The target, an alpha amylase C-terminal domain-containing protein from Salmonella enterica: SNCIAFSRSGTEENPGCVVVLSNGDDGEKTLLLGDNYANKTWRDFLGNRNEHVVTNDQGEATFFCNAGSVSVWVIEDV

The starting binder, an antibody Fv: VH: EVQLQESGAELMKPGASVKISCKATGYTSAHPFTEWIKQRPGHSLEWIGEINTLFGNSYYNEKVKGKVTFTADASSNTAYMQLSSLTSEDSAVYYCARDDKGFIYWGQGTTLTVSS VL: DIELTQSPATLSVTPGDSVSLSCRASQSIQILVHWYQQKSHESPRLLIKYADKLESGIPSRFSGSGSGTDFTLSINSVETEDFGVYFCQQILISPKTFGGGTKLDIK

The two are predicted to dock like this:
Amino acid sequence: SNCIAFSRSGTEENPGCVVVLSNGDDGEKTLLLGDNYANKTWRDFLGNRNEHVVTNDQGEATFFCNAGSVSVWVIEDV
Amino acid sequence: EVQLQESGAELMKPGASVKISCKATGYTSAHPFTEWIKQRPGHSLEWIGEINTLFGNSYYNEKVKGKVTFTADASSNTAYMQLSSLTSEDSAVYYCARDDKGFIYWGQGTTLTVSS
Amino acid sequence: DIELTQSPATLSVTPGDSVSLSCRASQSIQILVHWYQQKSHESPRLLIKYADKLESGIPSRFSGSGSGTDFTLSINSVETEDFGVYFCQQILISPKTFGGGTKLDIK
């Protein structure tokens, strides 16, 4: 596959991130991040993606990246 | 404390170009996006677009395609919006805002008047 | 683009009244809505984030609710400083459109 994703665990003061990379076409990966990341709003810190992503009650969501590019998703909440 | 200072009011002729600046002071944020908003007198807020001031990526409202260009100077923490080929429809107050979990910090607004 | 329809366009009230302002999205935006207050000749001020999160420094008489397509801003016991125009904004996807606004007037 030309698309990979990984996450970095965070702390209360320093929440984690999700990185999605594509070496080909537009890519997406669904990640289950767990209860600590339930109902969080995420934004691409780099600005390559123009949408927000909301994780569900299980901390699951689909994160996207553009072809041949990267997105770095960070939590944008209160 | 974060403050956004916009450049002063402008009186311009049709066909000209103008560059509005938005300088941020006191800012430290994980989300380096500057938003631009237009408001004609008696009208609602119109989102023009945004620029990531660290990486330079921009997104424009399709309605302003070809009219507006964003740039930024990270060393001076200043974002710019250039409007070209001005018409009377461009007369409005233009706001910059910083998107930090919502548009929390707003500039004071730049009034642009385009008249013959 | 996602359209936001605010109603009513104008609401006239007496200080002390409680009011609710409506914002309806043309498609689901989940909880991704912010609310702003704008007084005459001033920049907008953020009131509510993510549908129901009160921004720091905003009086507790303001509250937000809703999800999906229907959202409400409520003001419990309106004060004289609350008069102005209220806008909702969707942030699900750019362009981050605003509603047409509800003007809160003194009766």
């Amino acid at each position: 596959s030309n698309c990979i994703a990984f996450s970095r665990s965070g702390t209360e003061e320093n929440p984690g991130c999700v990185v999605v990379l594509s070496n080909g076409d537009d890519g997406e990966k669904t990640l289950l991040l767990g209860d600590n990341y339930a109902n969080k709003t995420w934004r691409d810190f780099l600005g390559n993606r123009n949408e927000h992503v909301v994780t569900n009650d299980q901390g699951e969501a689909t994160f996207f990246c553009n072809a041949g590019s990267v997105s770095v998703w960070v939590i944008e909440d209160v | 404390e974060v403050q956004l200072q916009e450049s002063g009011a402008e009186l311009m002729k049709p066909g000209a170009s103008v560059k509005i600046s938005c300088k941020a002071t006191g800012y430290t944020s994980a989300h380096p996006f500057t938003e631009w908003i237009k408001q004609r007198p008696g009208h609602s807020l119109e989102w023009i677009g945004e620029i990531n001031t660290l990486f330079g990526n921009s997104y424009y409202n399709e309605k302003v395609k070809g009219k507006v260009t964003f740039t930024a100077d990270a060393s001076s923490n200043t974002a710019y919006m250039q409007l070209s080929s001005l018409t009377s429809e461009d007369s409005a107050v233009y706001y910059c805002a910083r998107d930090d979990k919502g548009f929390i910090y707003w500039g004071q607004g730049t009034t642009l008047t385009v008249s013959s | 683009d996602i359209e936001l329809t605010q109603s009513p366009a104008t609401l006239s009230v007496t200080p002390g009244d409680s009011v609710s302002l409506s914002c309806r999205a043309s498609q689901s935006i989940q909880i991704l809505v912010h609310w702003y207050q704008q007084k005459s000749h001033e920049s907008p001020r953020l009131l509510i984030k993510y549908a129901d999160k009160l921004e720091s420094g905003i009086p507790s008489r303001f509250s937000g609710s809703g999800s999906g397509t229907d959202f409400t801003l409520s003001i419990n016991s309106v004060e004289t400083e609350d008069f102005g125009v209220y806008f909702c904004q969707q942030i699900l996807i750019s362009p981050k459109t605003f509603g047409g606004g509800t003007k809160l007037d003194i009766k």

The site comprises the target's strand residues Thr41, Arg43, Asp44, Val54 and Val74, and its loop stretches Phe45 to His52 and Glu76 to Val78. Binder residues carry the label VH or VL, and unlabelled residues are the target's. Numbering is sequential along each chain, with no antibody scheme applied.

Each design is built on the best so far, called the reference, and compared with it. All structures and outcomes are a model's predictions, unverified by experiment.

## Design 1

Q: VH His31, in CDR-H1, rests against Glu76. What does VH His31Tyr do?

A: It is predicted to strengthen binding and is kept. The tyrosine hydrogen-bonds to the backbone of Ile75, and its phenol ring may fit this spot better than the smaller imidazole.

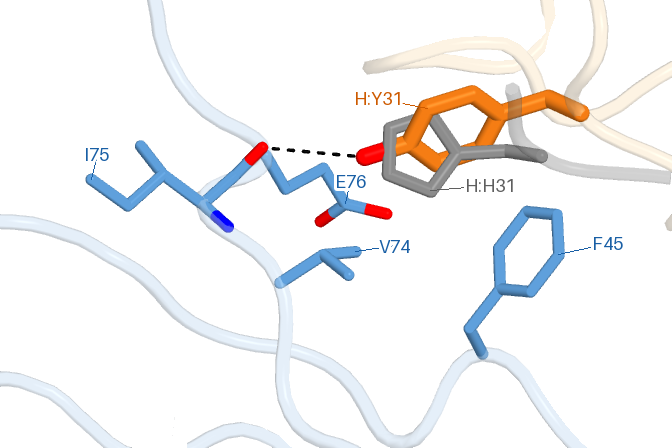
VH His31Tyr near Phe45, Ile75 and Glu76, with the old side chain gray, the new one orange and target residues blue. The close-ups each come from a single predicted structure, whose polar contacts are dashed; a bond that most other predictions lack is treated as absent in the text.

## Design 2

Q: VL Leu32, in CDR-L1, touches Thr41 and Val54. How does the shorter VL Leu32Val fare?

A: It comes out ahead in the prediction and becomes the reference. Valine retains only Thr41, but VH Asn57 and VH Tyr59 gain hydrogen bonds to the target backbone. Less bulk may let the Fv settle differently, although VH Glu35 loses its salt bridge to Arg43.

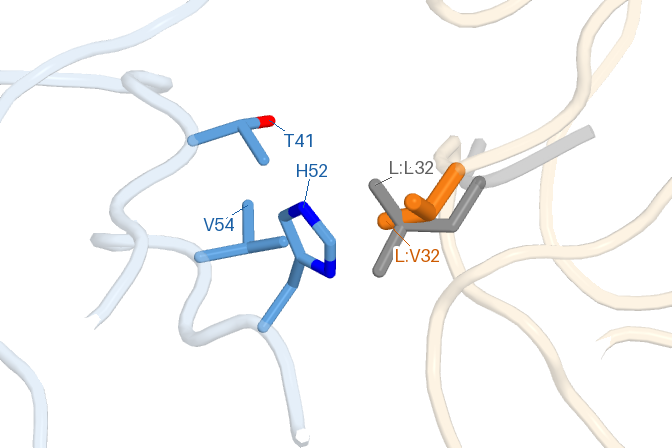
VL Leu32Val beside Thr41, His52 and Val54.

## Design 3

Q: VL Val32 lies against Thr41. What follows from the polar substitution VL Val32Asn?

A: The design is far less likely to bind, by the model, which cannot place it reliably. With leucine and valine both accommodated, this position probably prefers a nonpolar side chain.

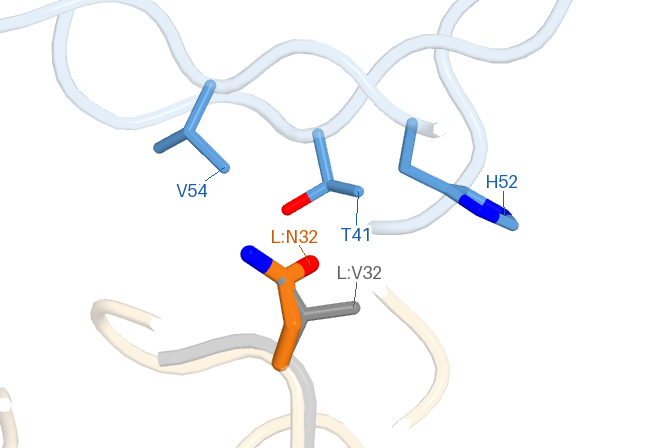
VL Val32Asn laid onto the reference pose, near Thr41, His52 and Val54.

## Design 4

Q: VH Tyr31 now leans on Phe45 and Glu76. How does VH Tyr31Arg compare?

A: It is predicted to weaken binding, even though arginine forms a salt bridge with Glu76 and bonds to the Ile75 backbone. Hydrogen bonds from VL Tyr50 to Glu76 and VH Asn57 to Gly47 disappear, perhaps outweighing the new charge pair.

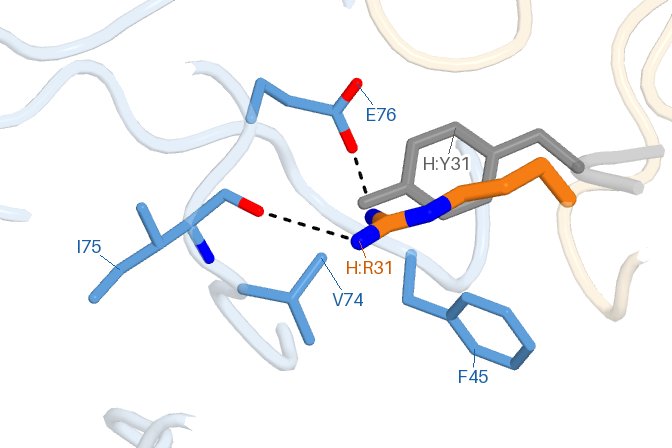
VH Tyr31Arg with Phe45, Ile75 and Glu76.

## Design 5

Q: VH Lys101, in CDR-H3, contacts Glu76, while VL Ile29 has no lasting target contact. What about VH Lys101Leu + VL Ile29Val?

A: The pair is predicted to stabilize the complex, and both are carried forward. Leucine covers Val74 and Glu76 and makes a main-chain hydrogen bond with Asp77, and the VH Glu35 salt bridge returns. The valine stays out of contact, so hydrophobic packing is a plausible cause, but neither substitution is tested alone.

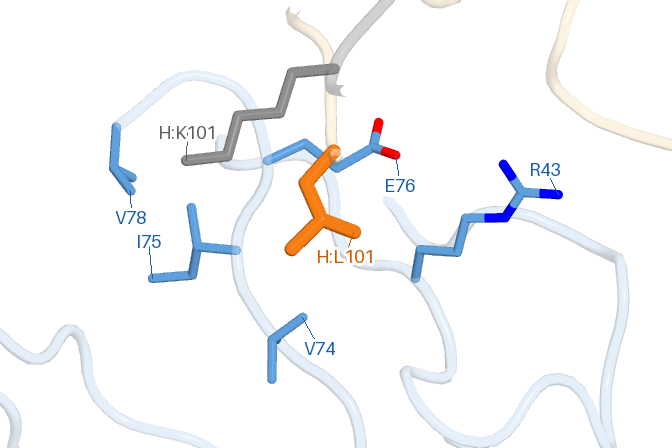
VH Lys101Leu among Arg43, Val74, Glu76 and Val78.

## Design 6

Q: VH Glu50 pairs with Arg43, VH Asn57 hydrogen-bonds to Leu46, Gly47 and Asn48, and VL Leu92 holds His52. What comes of VH Glu50Asp + VH Asn57Gly + VL Leu92Gln?

A: The design comes out behind in the prediction. Glutamine preserves the main-chain bond to His52, but aspartate hardly reaches Arg43 and glycine lets go of the loop. Those two shortenings probably cost useful polar contacts.

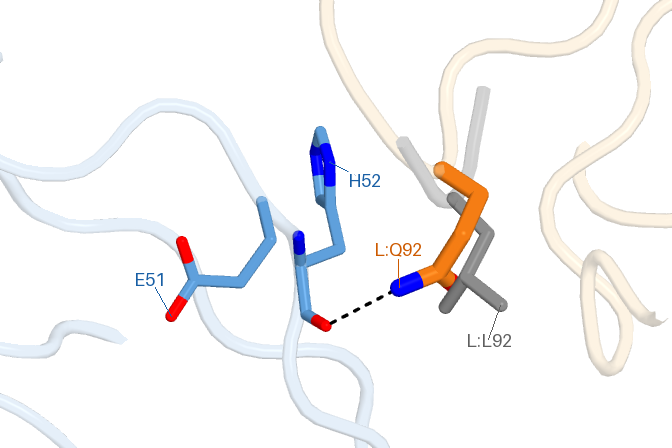
VL Leu92Gln next to Glu51 and His52.

## Design 7

Q: VL Gln30 sits against Val54. How does an aromatic ring, VL Gln30Phe, do there?

A: It is predicted to impair binding severely. The ring still meets Val54, but VL Ile31 no longer does, and CDR-H3 loses contacts with Asp77. The added bulk may shift the Fv.

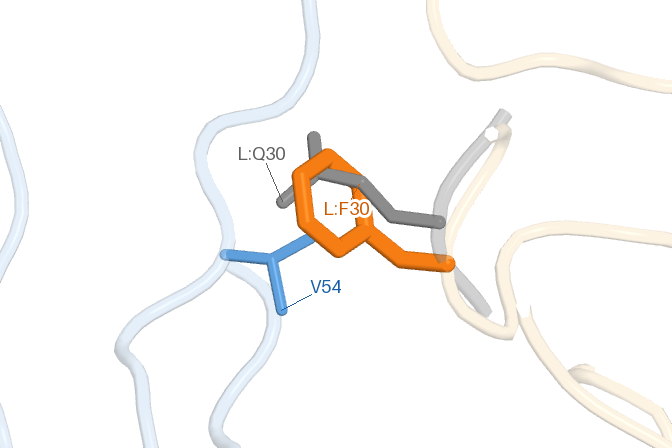
VL Gln30Phe beside Val54.

## Design 8

Q: VH Phe103 touches Asp77, VL Gln30 touches Val54, and VL Lys96 lies near the similarly charged Arg43. What happens with VH Phe103Tyr + VL Gln30Leu + VL Lys96Tyr?

A: By the model, binding becomes much less likely. No dependable arrangement of the complex emerges, so contacts cannot show which substitution is responsible.

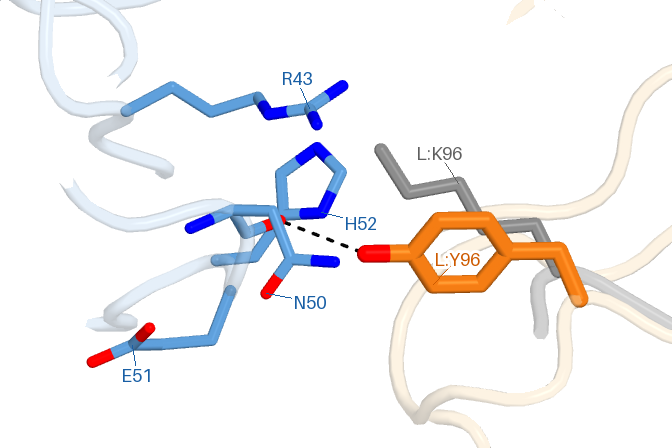
VL Lys96Tyr with Arg43, Asn50 and His52.

## Design 9

Q: VH Tyr31 currently has no steady contact, and VH Asn52 hydrogen-bonds to the Phe45 backbone. Where does VH Tyr31Trp + VH Asn52Ile land?

A: It comes out far behind in the prediction, with its placement uncertain. Isoleucine's side chain cannot make that hydrogen bond, and tryptophan may be too large; either could contribute.

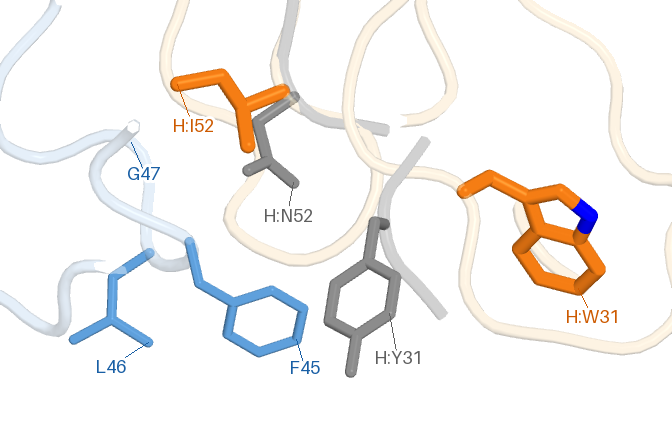
VH Tyr31Trp + VH Asn52Ile laid onto the reference pose, near Phe45, Leu46 and Gly47.

## Design 10

Q: VH Glu50 forms a salt bridge with Arg43, and VH Asn57 bonds along Leu46 to Asn48. What is the effect of VH Glu50Gln + VH Asn57His?

A: The pair is predicted to destabilize the complex greatly. Glutamine bonds to Asn50 instead, histidine only grazes the loop, and Arg43 also loses VH Glu35 and VH Phe33. Removing a charge and enlarging a loop contact may together unravel this network.

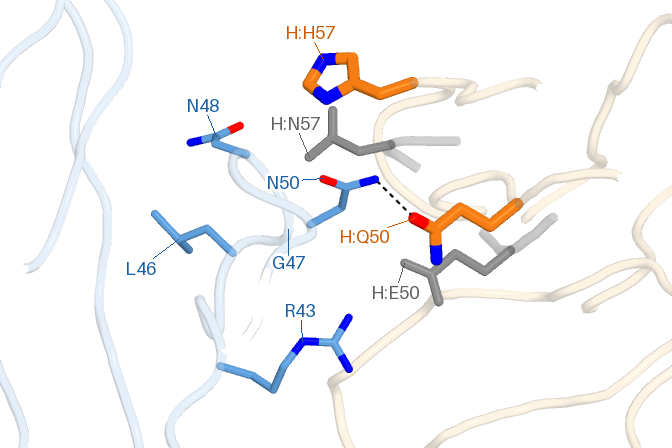
VH Glu50Gln + VH Asn57His around Arg43, Gly47, Asn48 and Asn50.

## Design 11

Q: VL Lys53, in CDR-L2, makes a salt bridge with Asp77. What does VL Lys53Tyr bring?

A: It is predicted to weaken binding sharply. Tyrosine lies against Val78, and VH Tyr59 loses its hydrogen bonds to the target backbone. The new packing seems a poor exchange for the charge pair.

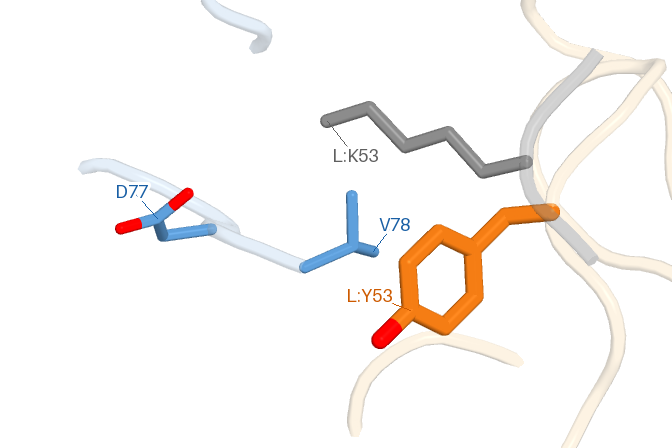
VL Lys53Tyr beside Asp77 and Val78.

## Design 12

Q: VH Phe33 covers Arg43 and Gly47, VH Phe55 covers Phe45 and Leu46, and VL Leu92 holds His52. How does VH Phe33His + VH Phe55Val + VL Leu92Gly fare?

A: This design is less likely to bind, by the model. Histidine and glycine merely brush Arg43 and His52, respectively, while valine meets Gly47 instead. The smaller residues probably bury less surface.

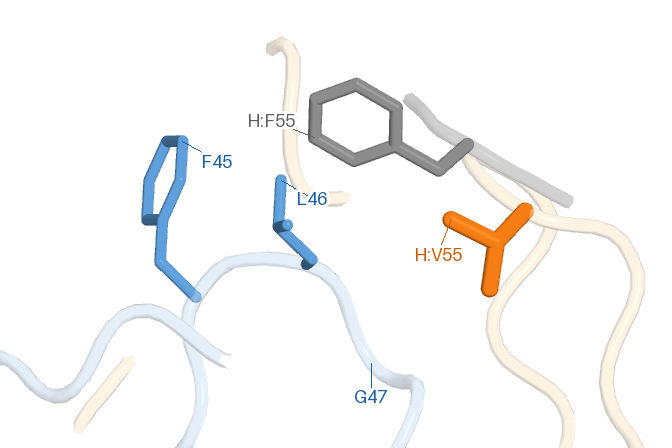
VH Phe55Val near Phe45, Leu46 and Gly47.

## Design 13

Q: VH Asn57 bonds to Leu46, Gly47 and Asn48, and VL Lys96 puts positive charge near Arg43. What about VH Asn57Thr + VL Lys96Tyr?

A: Together they are predicted to impair binding. Threonine keeps the bonds to the loop backbone but misses Asn48. Tyrosine hydrogen-bonds to Arg43 and the Asn50 backbone, yet VH Asp99 loses its salt bridge to Arg43. These losses may exceed any relief of repulsion.

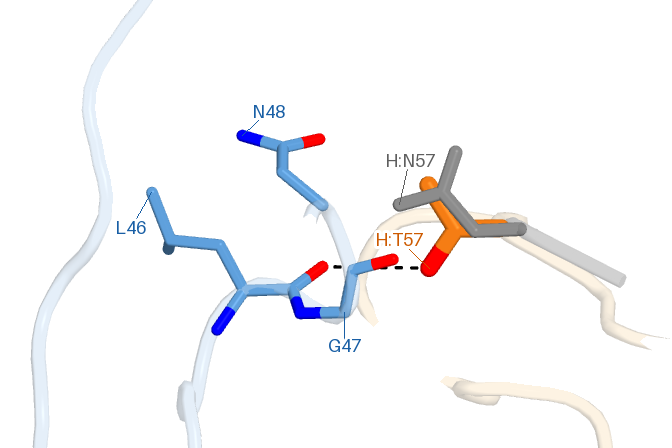
VH Asn57Thr alongside Leu46, Gly47 and Asn48.

## Design 14

Q: VH Leu101 engages Val74, Glu76 and Asp77, while VL Ile93 just skims Glu51. What follows from VH Leu101Gln + VL Ile93Ser?

A: The prediction puts this design far behind. Serine has no steady contact, and glutamine bonds to the Glu76 backbone but gives up Val74 and Asp77. VH Phe103 and VL Lys49 also release Asp77. This suggests, without isolating it, a nonpolar preference at VH position 101.

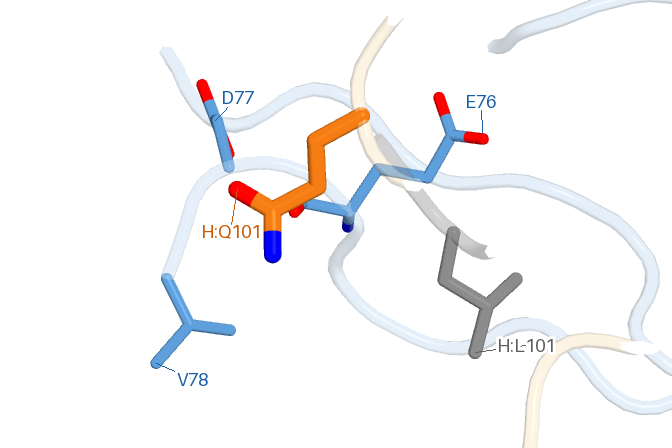
VH Leu101Gln near Glu76, Asp77 and Val78, with the old binder laid onto the new pose.

## Design 15

Q: VH Tyr31 has no persistent partner in the reference. What does VH Tyr31Gln do?

A: It is predicted to destabilize the complex strongly. Glutamine makes only glancing contacts, while VH Leu101 loses Val74 and its bond to Asp77. The tyrosine ring may help position CDR-H3.

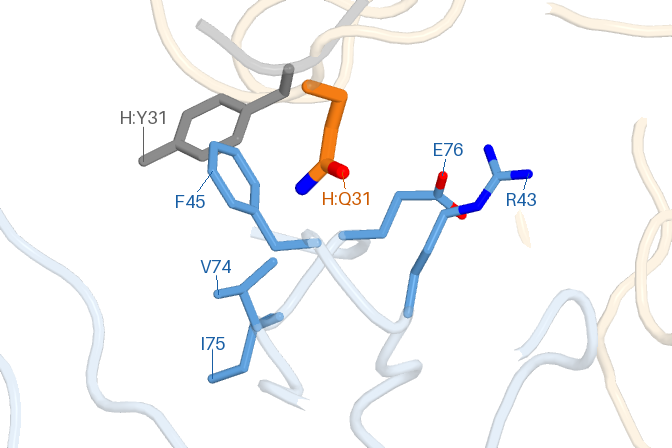
VH Tyr31Gln among Phe45, Val74, Ile75 and Glu76.

## Design 16

Q: VH Leu54, in CDR-H2, rests on Phe45. How does VH Leu54Phe compare?

A: It comes out behind in the prediction. The new ring finds no steady contact, perhaps because it cannot fit where the branched leucine does.

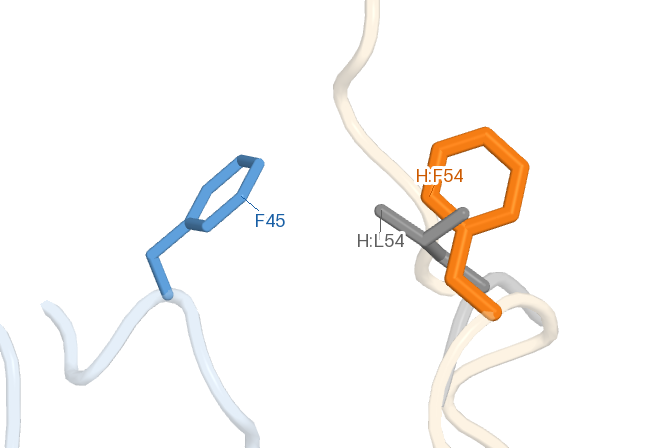
VH Leu54Phe with Phe45.

## Design 17

Q: VH Tyr59 bonds to the Gly47 and Asn48 backbone and touches Asn50, VL Gln30 meets Val54, and VL Ile91 holds His52. What comes of VH Tyr59Phe + VL Gln30Glu + VL Ile91Leu?

A: The combination is predicted to improve binding, and all three are kept. Phenylalanine lies along Asn48, Arg49 and Asn50, glutamate stays on Val54, and leucine retains the backbone bond to His52. VL Lys96 gains a bond to the Asn50 backbone. Broader ring packing may compensate for the missing hydroxyl, though the credit cannot be divided.

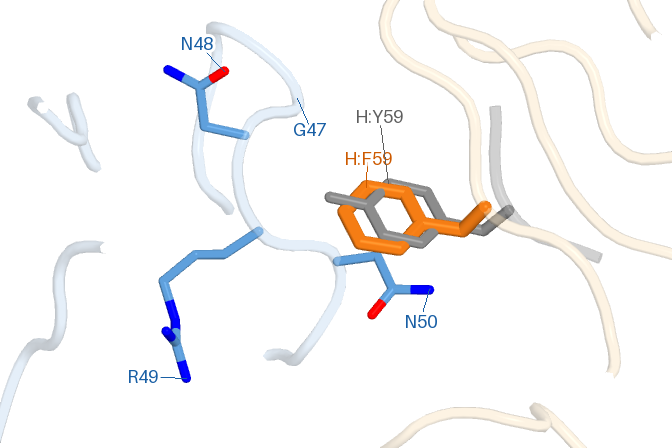
VH Tyr59Phe beside Gly47, Asn48, Arg49 and Asn50.

## The resulting binder

Design 17 is the best overall and comes out far ahead of the start in the prediction. It carries VH His31Tyr + VH Tyr59Phe + VH Lys101Leu + VL Ile29Val + VL Gln30Glu + VL Leu32Val + VL Ile91Leu.

Its sequence: VH: EVQLQESGAELMKPGASVKISCKATGYTSAYPFTEWIKQRPGHSLEWIGEINTLFGNSFYNEKVKGKVTFTADASSNTAYMQLSSLTSEDSAVYYCARDDLGFIYWGQGTTLTVSS VL: DIELTQSPATLSVTPGDSVSLSCRASQSVEIVVHWYQQKSHESPRLLIKYADKLESGIPSRFSGSGSGTDFTLSINSVETEDFGVYFCQQLLISPKTFGGGTKLDIK

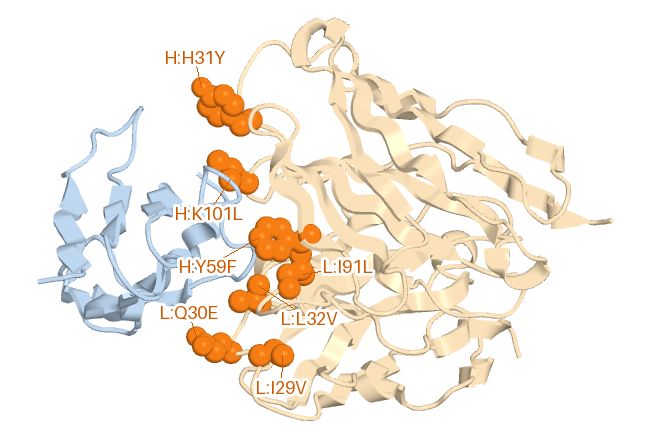
The final complex, with the target pale blue, the binder pale orange and side chains that differ from the start as orange spheres.

The predictions favor a binder that surrounds Arg43 with acids, VH Glu35, VH Glu50 and VH Asp99, and meets Asp77 with the positive VL Lys49 and VL Lys53. Along the loop from Phe45 to Asn50, they favor small hydrogen-bonding amides at VH Asn52 and VH Asn57, flanked by rings at VH Phe33, VH Phe55 and VH Phe59. The backbones of VL Leu91 and VL Leu92 hold His52. Tyrosine is preferred at VH position 31, a small nonpolar residue at VL position 32, and probably leucine at VH position 101, against Val74.

The model argues against shortening or neutralizing the partners of Arg43, removing the charge of VL Lys53, making VL Val32 polar, or placing phenylalanine at VL position 30 or VH position 54. A new contact has to be weighed against whatever it displaces elsewhere in the interface.